User: The target is amidophosphoribosyltransferase from Rhodobacterales, or possibly one domain of it, and the binder is an antibody Fv.

Target sequence: MSATNPTTAQAATQTYQAPLRPMSLIGIFKGGDADRILMRNRGGDIVALVEGEPNDGLTLTEAGEGWAMVMEGATIHRLVIG

Starting design: VH: QVQLQQPGTDLVKPGASVKLSCKASGYIFTFRIMHWVKQRPGQGLEWIGNIDPMNDKINQNEKFKNKATLTVDKSSSTAYMHLSSLTSEDSAVYYCAIHIAGVPYWGQGTTLTVSS VL: DIVMTQSQKFMSTSVGDRVSVTCKASQNVGKKVAWYQQKPGQSPKALIYSASNRLSGVPDRFTGSGSGTDFTLTISDVQSEDLTEYFCEQTYNDRLTFGGGTKLEIK

Predicted structure:
Amino acid sequence: MSATNPTTAQAATQTYQAPLRPMSLIGIFKGGDADRILMRNRGGDIVALVEGEPNDGLTLTEAGEGWAMVMEGATIHRLVIG
Amino acid sequence: QVQLQQPGTDLVKPGASVKLSCKASGYIFTFRIMHWVKQRPGQGLEWIGNIDPMNDKINQNEKFKNKATLTVDKSSSTAYMHLSSLTSEDSAVYYCAIHIAGVPYWGQGTTLTVSS
Amino acid sequence: DIVMTQSQKFMSTSVGDRVSVTCKASQNVGKKVAWYQQKPGQSPKALIYSASNRLSGVPDRFTGSGSGTDFTLTISDVQSEDLTEYFCEQTYNDRLTFGGGTKLEIK
């Protein structure tokens, strides 16, 4: 069982909080020899990826300004911020 | 097989406009940013700008901000660059290009001649 | 913007020689550099990507090296068809920039 924070999305009175989106890109950190990203995985948990280093069944293969390519098995995802 | 297909030549008069095309195949069109590059005869390569086909986001070299307008048509996997108010300084070869995991792919270029 | 500088616009060499073309980035670009060959009247032909990886069909005499800010394209055993122009490109960010080019000429 994950220890992540429970969602605050509840009855209609809390409709202004943005929904958690699985497989979404949170941030991109360009640097040195390897780029890094933060993203939400398929379960909605936040994971960090380093270019070329598998983590949680995901591999960051390439990143640019506001976009990232992430491999999940044989599937290639193109993620954008926003 | 990745291909970027461009018409070979275009001849236009000063003051006119032209719309250059770049038809992509062999990859998922919305997954790669399309770049446009200018090369005048005997000169180096000059980046004009790019467009992300997924969201139509454009980055552009300030020098070309009022000269070039970039668009895409996702249904035909085609990128376009509209050049306005043409002068002889716009005579050049114009390339489209993408990168896939660091590997560059270029079109063959369109040679634009602006002549009276 | 990241400036890519090829300090030598022309280099003289002879067939059979070893020559090195250099390119300097104005900031750390990791290994995100490509090298191109361009013959007169032709489109640029990619030789090297990610600083050191040779594209398919590119002869072994072409070798790329470097990381960070200093990059080198080395041509061993120069052939007559190699006497043309070479450009570097940074692909670190989406605002592509190119070196000014280096033309190899007969000594």

Where is the site?

Reply: It spans target strand residues including E62, W67, M69 and R78, and loop residues including K30, D35, E51 and E65. Numbering is sequential along each chain, and binder residues are marked VH or VL. All structures and outcomes here are computed, and none has been measured.

User: The first mutant has K to M at position 32 of VL. The lysine forms salt bridges with target D35 and E51, and lies near target K30. What happens to the bound state?

Reply: It is predicted to be greatly destabilised, and no reliable pose emerges. Methionine has similar reach but no charge, so the likely cost is the salt bridges.

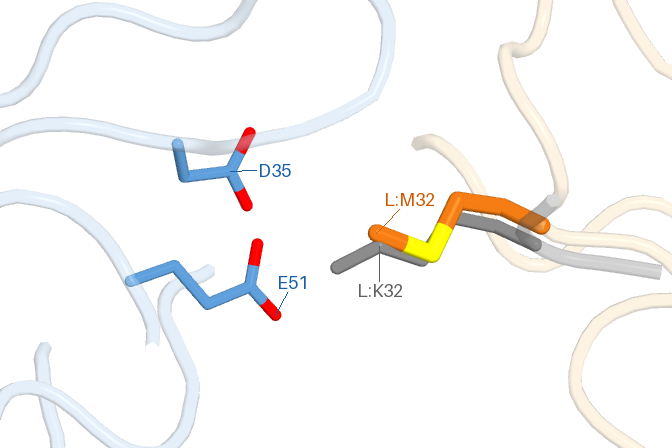
K to M at VL 32, overlaid on the baseline pose near target D35 and E51, with the old side chain gray, the new one orange and target residues blue. Only one of the repeated predictions is pictured each time, with dashes for its possible hydrogen bonds; the text counts only contacts that most of the models share.

User: Does K to Y at position 32 of VL, replacing the same bridging lysine, loosen the hold?

Reply: Yes, the predicted hold is far weaker, and the placement is uncertain. Neither neutral replacement works, which suggests this acidic patch wants a positive charge.

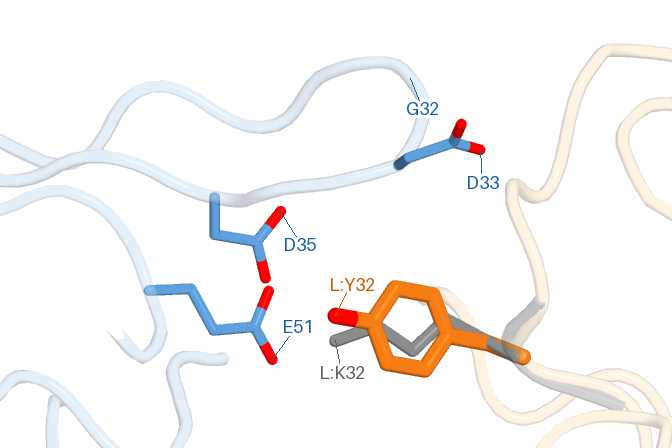
K to Y at VL 32, overlaid near target D33, D35 and E51.

User: VL D94 hydrogen-bonds to target W67 and the E65 backbone, despite sharing E65's charge. Is D to W at position 94 harmful or helpful?

Reply: Very harmful, the model suggests, with no trustworthy pose. Tryptophan removes the repulsion, but it is bulky and probably cannot reproduce the carboxylate's hydrogen bonds.

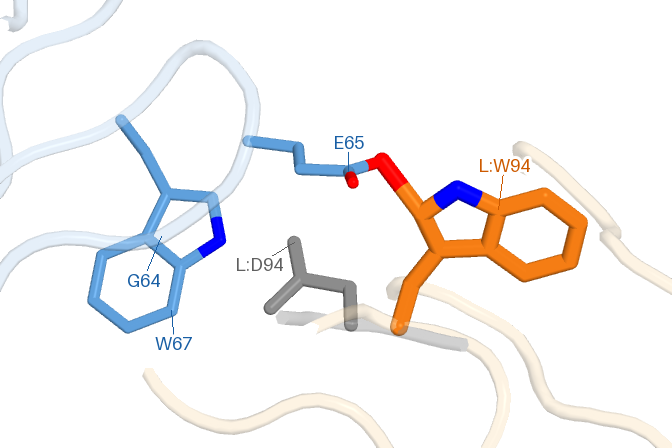
D to W at VL 94, beside target E65 and W67.

User: VH D52 forms a salt bridge with target R78. How does D to T at position 52 affect the complex?

Reply: The modelled complex is much less stable, and its geometry is unsettled. Threonine is neutral, so it presumably leaves the arginine without its counter-charge.

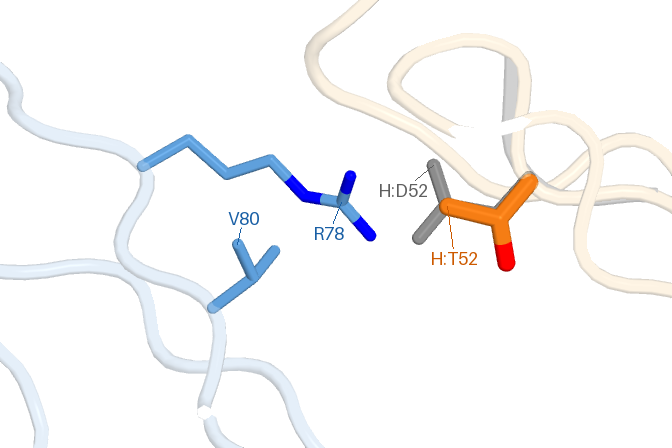
D to T at VH 52, overlaid near target R78 and V80.

User: VH N59 only grazes target E65. Does N to Q at position 59 weaken the grip?

Reply: No, the predicted grip is firmer, and this mutant becomes the baseline. Glutamine hydrogen-bonds to E65, probably because its extra methylene brings the amide within reach.

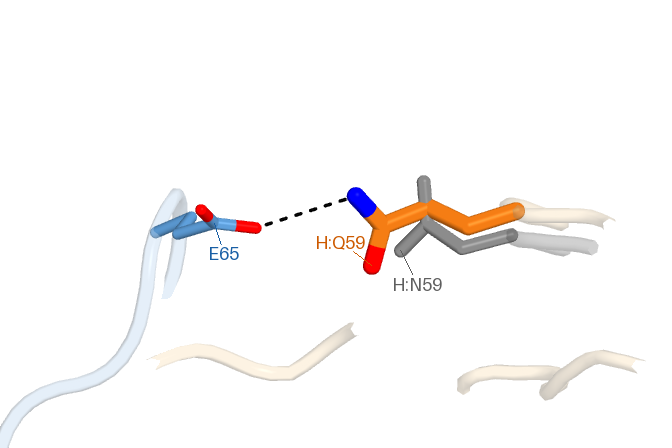
N to Q at VH 59, beside target E65.

User: Next, VL takes N to T at position 28, Y to E at 92 and D to Y at 94. N28 rests against target G32, Y92 packs against K30 and bonds to it through the backbone, and D94 bonds to E65 and W67. Help or harm?

Reply: Severe harm is predicted, and the Fv finds no convincing placement. Losing the packing at 92 or the carboxylate at 94 could be responsible, but the effects cannot be separated.

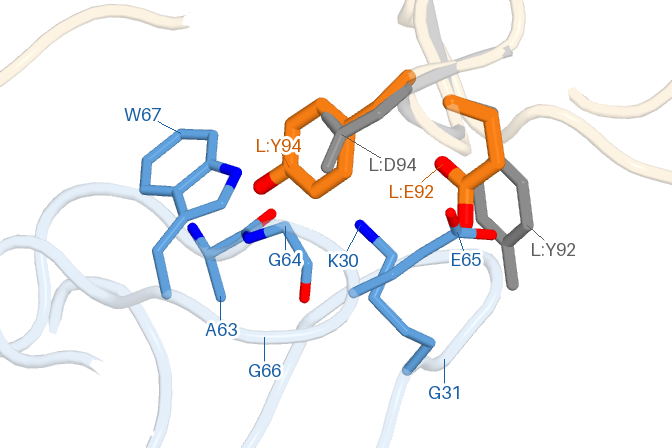
D to Y at VL 94 and Y to E at VL 92, overlaid near target K30, E65 and W67.

User: Consider F to Y at position 31 and D to W at 52 in VH, with G to S at 30 in VL. F31 lies against target M69 and R78, D52 pairs with R78, and G30 brushes G32. How does the bound state fare?

Reply: It is far less stable in the prediction, with no dependable pose. Removing D52 is costly even alone, so it is a plausible cause, though the other replacements may contribute.

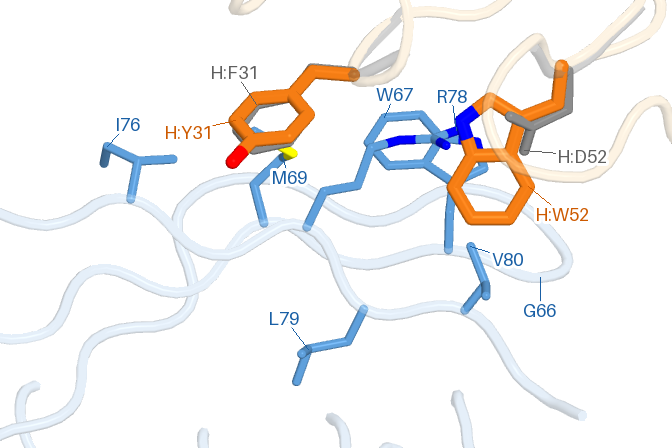
F to Y at VH 31 and D to W at VH 52, overlaid near target M69, I76 and R78.

User: Now take T to Y at position 30 and I to H at 100 in VH, with G to N at 30 in VL. T30's backbone bonds to target R78, while I100 and G30 skim E62 and G32 respectively. Does the hold suffer?

Reply: Yes, the computed hold drops sharply. VH Y30 keeps the backbone bond, VH H100 makes no lasting contact, and VL N30 and Y92 gain bonds to the backbones of target G32 and G31. However, VH A101 loses its bond to E62, and VL K32 its bridge to D35. Those losses may outweigh the gains.

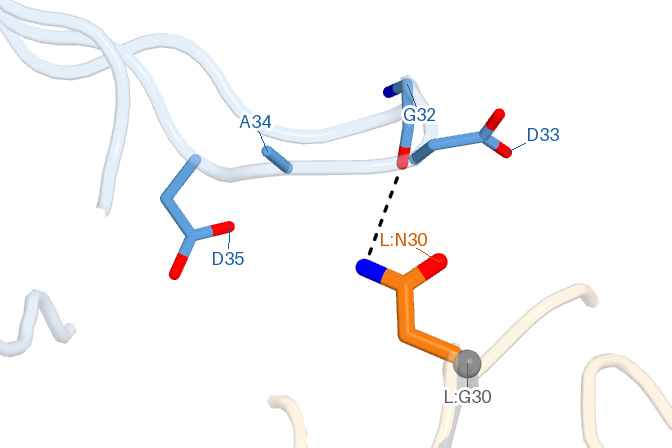
G to N at VL 30, beside target G32, D33 and D35.

User: In VH, what of T to Q at position 30, I to A at 33 and M to E at 54? T30 bonds to target R78, I33 packs against W67, and M54 covers R78 and V80. Harmful or helpful?

Reply: Very harmful, by prediction, and the pose is unresolved. Alanine and glutamate both give up hydrophobic surface, which may matter, but no single replacement can be blamed.

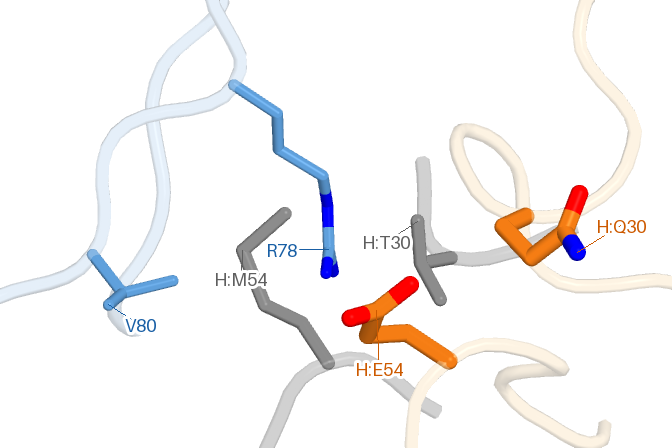
M to E at VH 54 and T to Q at VH 30, beside target R78 and V80.

User: Another mutant has G to K at position 30, Y to G at 92 and D to N at 94, all in VL. The old residues graze target G32, pack against K30, and bond to E65 and W67, respectively. What is the effect on the complex?

Reply: A large destabilisation is predicted, without a credible pose. Glycine leaves no side chain to meet K30, which is one possible cause among these replacements.

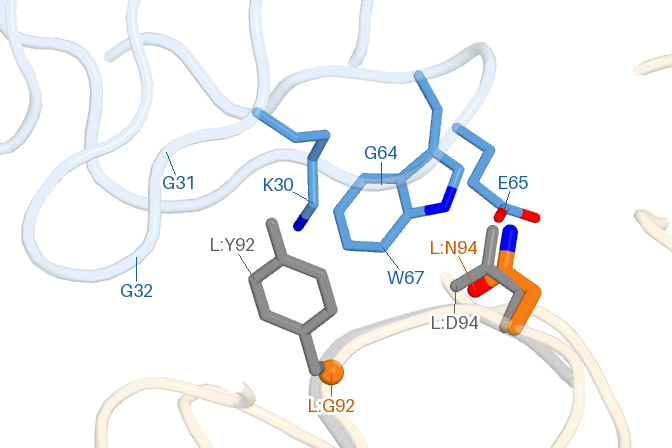
D to N at VL 94 and Y to G at VL 92, overlaid near target K30, E65 and W67.

User: Take F to L at position 31 and A to G at 101 in VH, with Y to K at 92 in VL. F31 contacts target M69 and R78, A101's backbone bonds to E62, and Y92 lies against K30. Is the grip reduced?

Reply: Yes, greatly, in the model. Yet those contacts persist, and VL K92 adds a salt bridge to target D35 and bonds to the K30 and G32 backbones. VH M54 does slip off V80, but the contacts do not explain so large a fall.

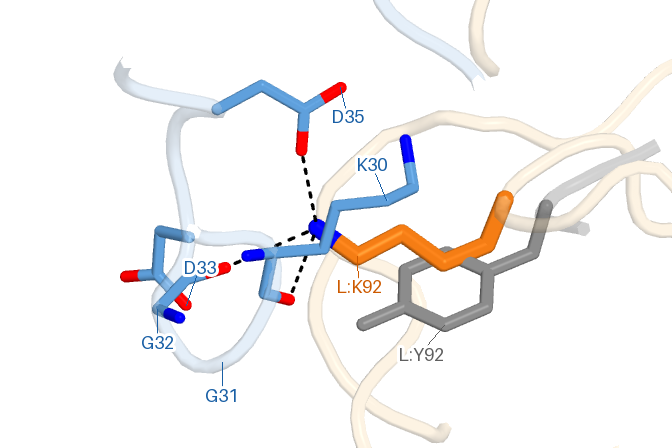
Y to K at VL 92, beside target K30, G32 and D35.

User: VH I33 sits against target W67. Does I to W at position 33 help or hurt?

Reply: It is predicted to hurt badly, leaving the placement in doubt. The indole may be too large for the space beside W67.

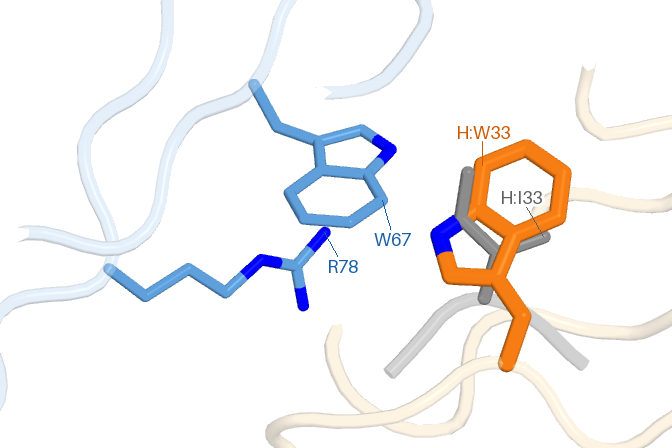
I to W at VH 33, beside target W67 and R78.

User: VH I100 scarcely reaches target E62. What does I to W at position 100 do to the bound state?

Reply: It is destabilised in the prediction. Tryptophan still only brushes E62, while VL Y92 gains packing against target G31. These contacts offer no clear reason for the decline.

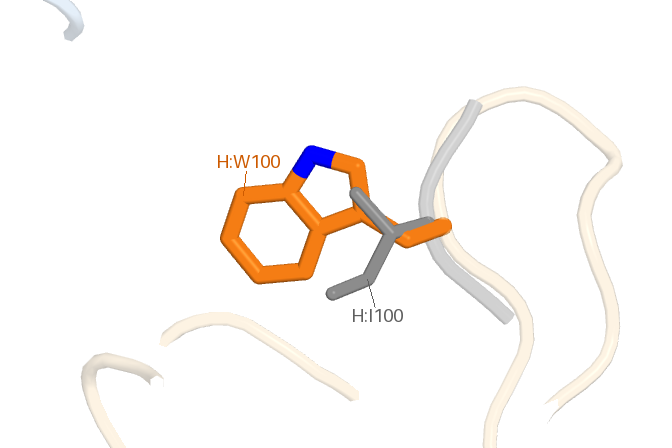
I to W at VH 100, with no target residue close enough to be drawn.

User: Next in VH come R to I at position 32, I to G at 33 and A to I at 101. R32 bridges to target E62 and lies against M69, I33 meets W67, and A101's backbone bonds to E62. Does the hold weaken?

Reply: Yes, it is computed to be far weaker. VH I101 keeps the backbone bond, but I32 merely grazes M69, G33 loses W67, and VH T30 loses its bond to R78. Stripping both a salt bridge and packing from the strands probably explains it.

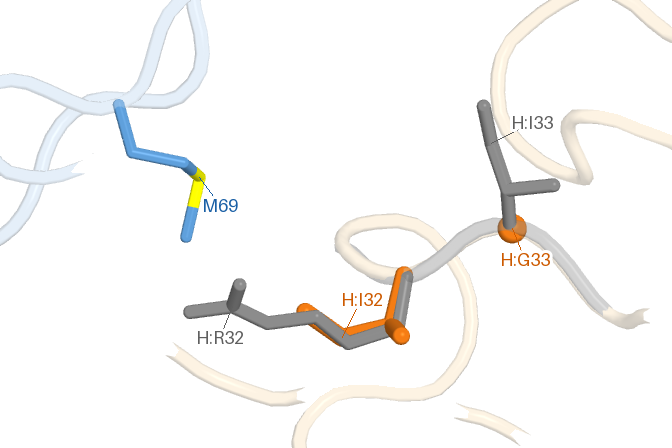
R to I at VH 32 and I to G at VH 33 near target M69, with the old binder overlaid on the new pose.

User: VL Y92 packs against target K30 and bonds to it through the backbone. Is Y to V at position 92, alone, helpful or harmful?

Reply: Strongly harmful, the prediction suggests. The backbone bond survives, but the packing disappears, as does VH M54's contact with V80. Valine seems too short to lie along the lysine.

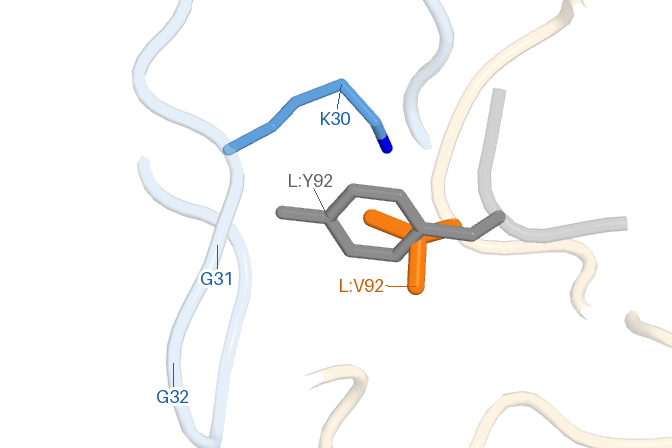
Y to V at VL 92, beside target K30, G31 and G32.

User: VH M54 rests on target R78 and V80. How does M to Q at position 54 change the bound state?

Reply: Its predicted stability is about the same, so the baseline stays. Glutamine keeps the V80 packing and hydrogen-bonds to R78, including its backbone, while VL Y92 gains contact with G31. The polar bonds apparently just offset the lost packing on R78.

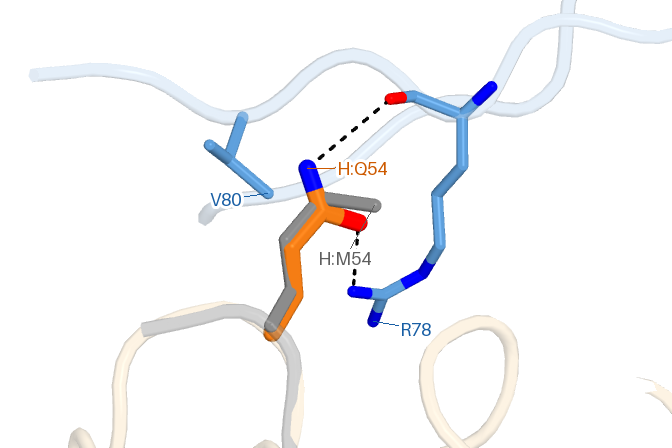
M to Q at VH 54, beside target R78 and V80.

User: Consider A to M at position 101 in VH, with Y to H at 92 and N to Y at 93 in VL. A101's backbone bonds to target E62, Y92 lies against K30, and N93 against E65. Is the hold reduced?

Reply: No, the predicted hold is firmer, and this mutant becomes the baseline. VH M101 keeps the backbone bond and packs against T61 and E62. VL H92 keeps the K30 contacts and adds a bond to its backbone, Y93 packs against both K30 and E65, and D94 gains a backbone bond to E65. Extending contact while preserving existing bonds likely helps, though no one replacement can take the credit.

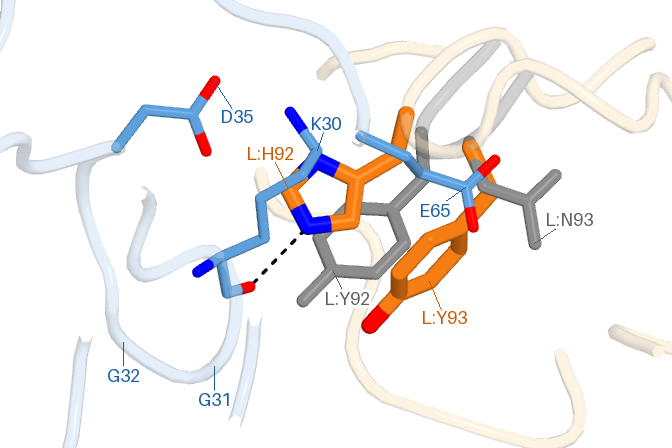
Y to H at VL 92 and N to Y at VL 93, beside target K30 and E65.

User: Which design is best overall?

Reply: That last mutant, which carries VH Q59 and M101 with VL H92 and Y93. It is predicted to bind far better than the start, with a confidently modelled interface, although Q59's bond to E65 is not evident in this final model.

Final design: VH: QVQLQQPGTDLVKPGASVKLSCKASGYIFTFRIMHWVKQRPGQGLEWIGNIDPMNDKIQQNEKFKNKATLTVDKSSSTAYMHLSSLTSEDSAVYYCAIHIMGVPYWGQGTTLTVSS VL: DIVMTQSQKFMSTSVGDRVSVTCKASQNVGKKVAWYQQKPGQSPKALIYSASNRLSGVPDRFTGSGSGTDFTLTISDVQSEDLTEYFCEQTHYDRLTFGGGTKLEIK

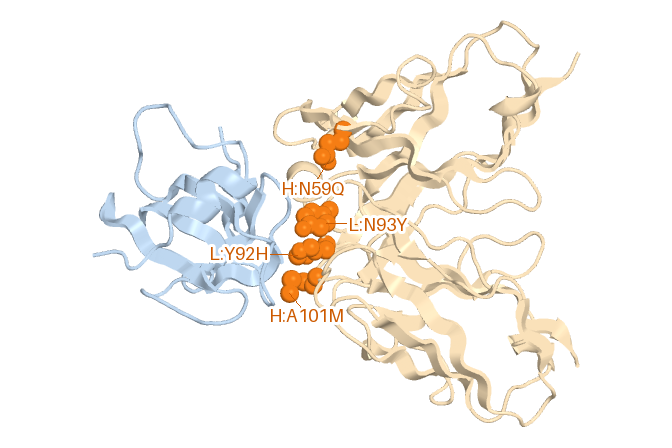
The whole final complex, with the target pale blue, the binder pale orange and side chains that differ from the start as orange spheres.

User: What does this target want from a binder?

Reply: The predictions favor matched charges: VL K32 for target D35 and E51, VH D52 for R78, and probably VH R32 for E62. They also favor VL D94 bonding to E65 and W67, despite the nearby negative charge.

Around these, they favor fitted packing: VH F31 against M69 and R78, a medium hydrophobic residue like VH I33 against W67, methionine or glutamine at VH 54 over V80, and a ring at VL 92 along K30. Glutamine is preferred to asparagine at VH 59, and VH M101 with VL H92 and Y93 is favored as a set. They argue against neutralising the salt bridges, shortening VL 92, or putting tryptophan at VH 33, VH 100 or VL 94.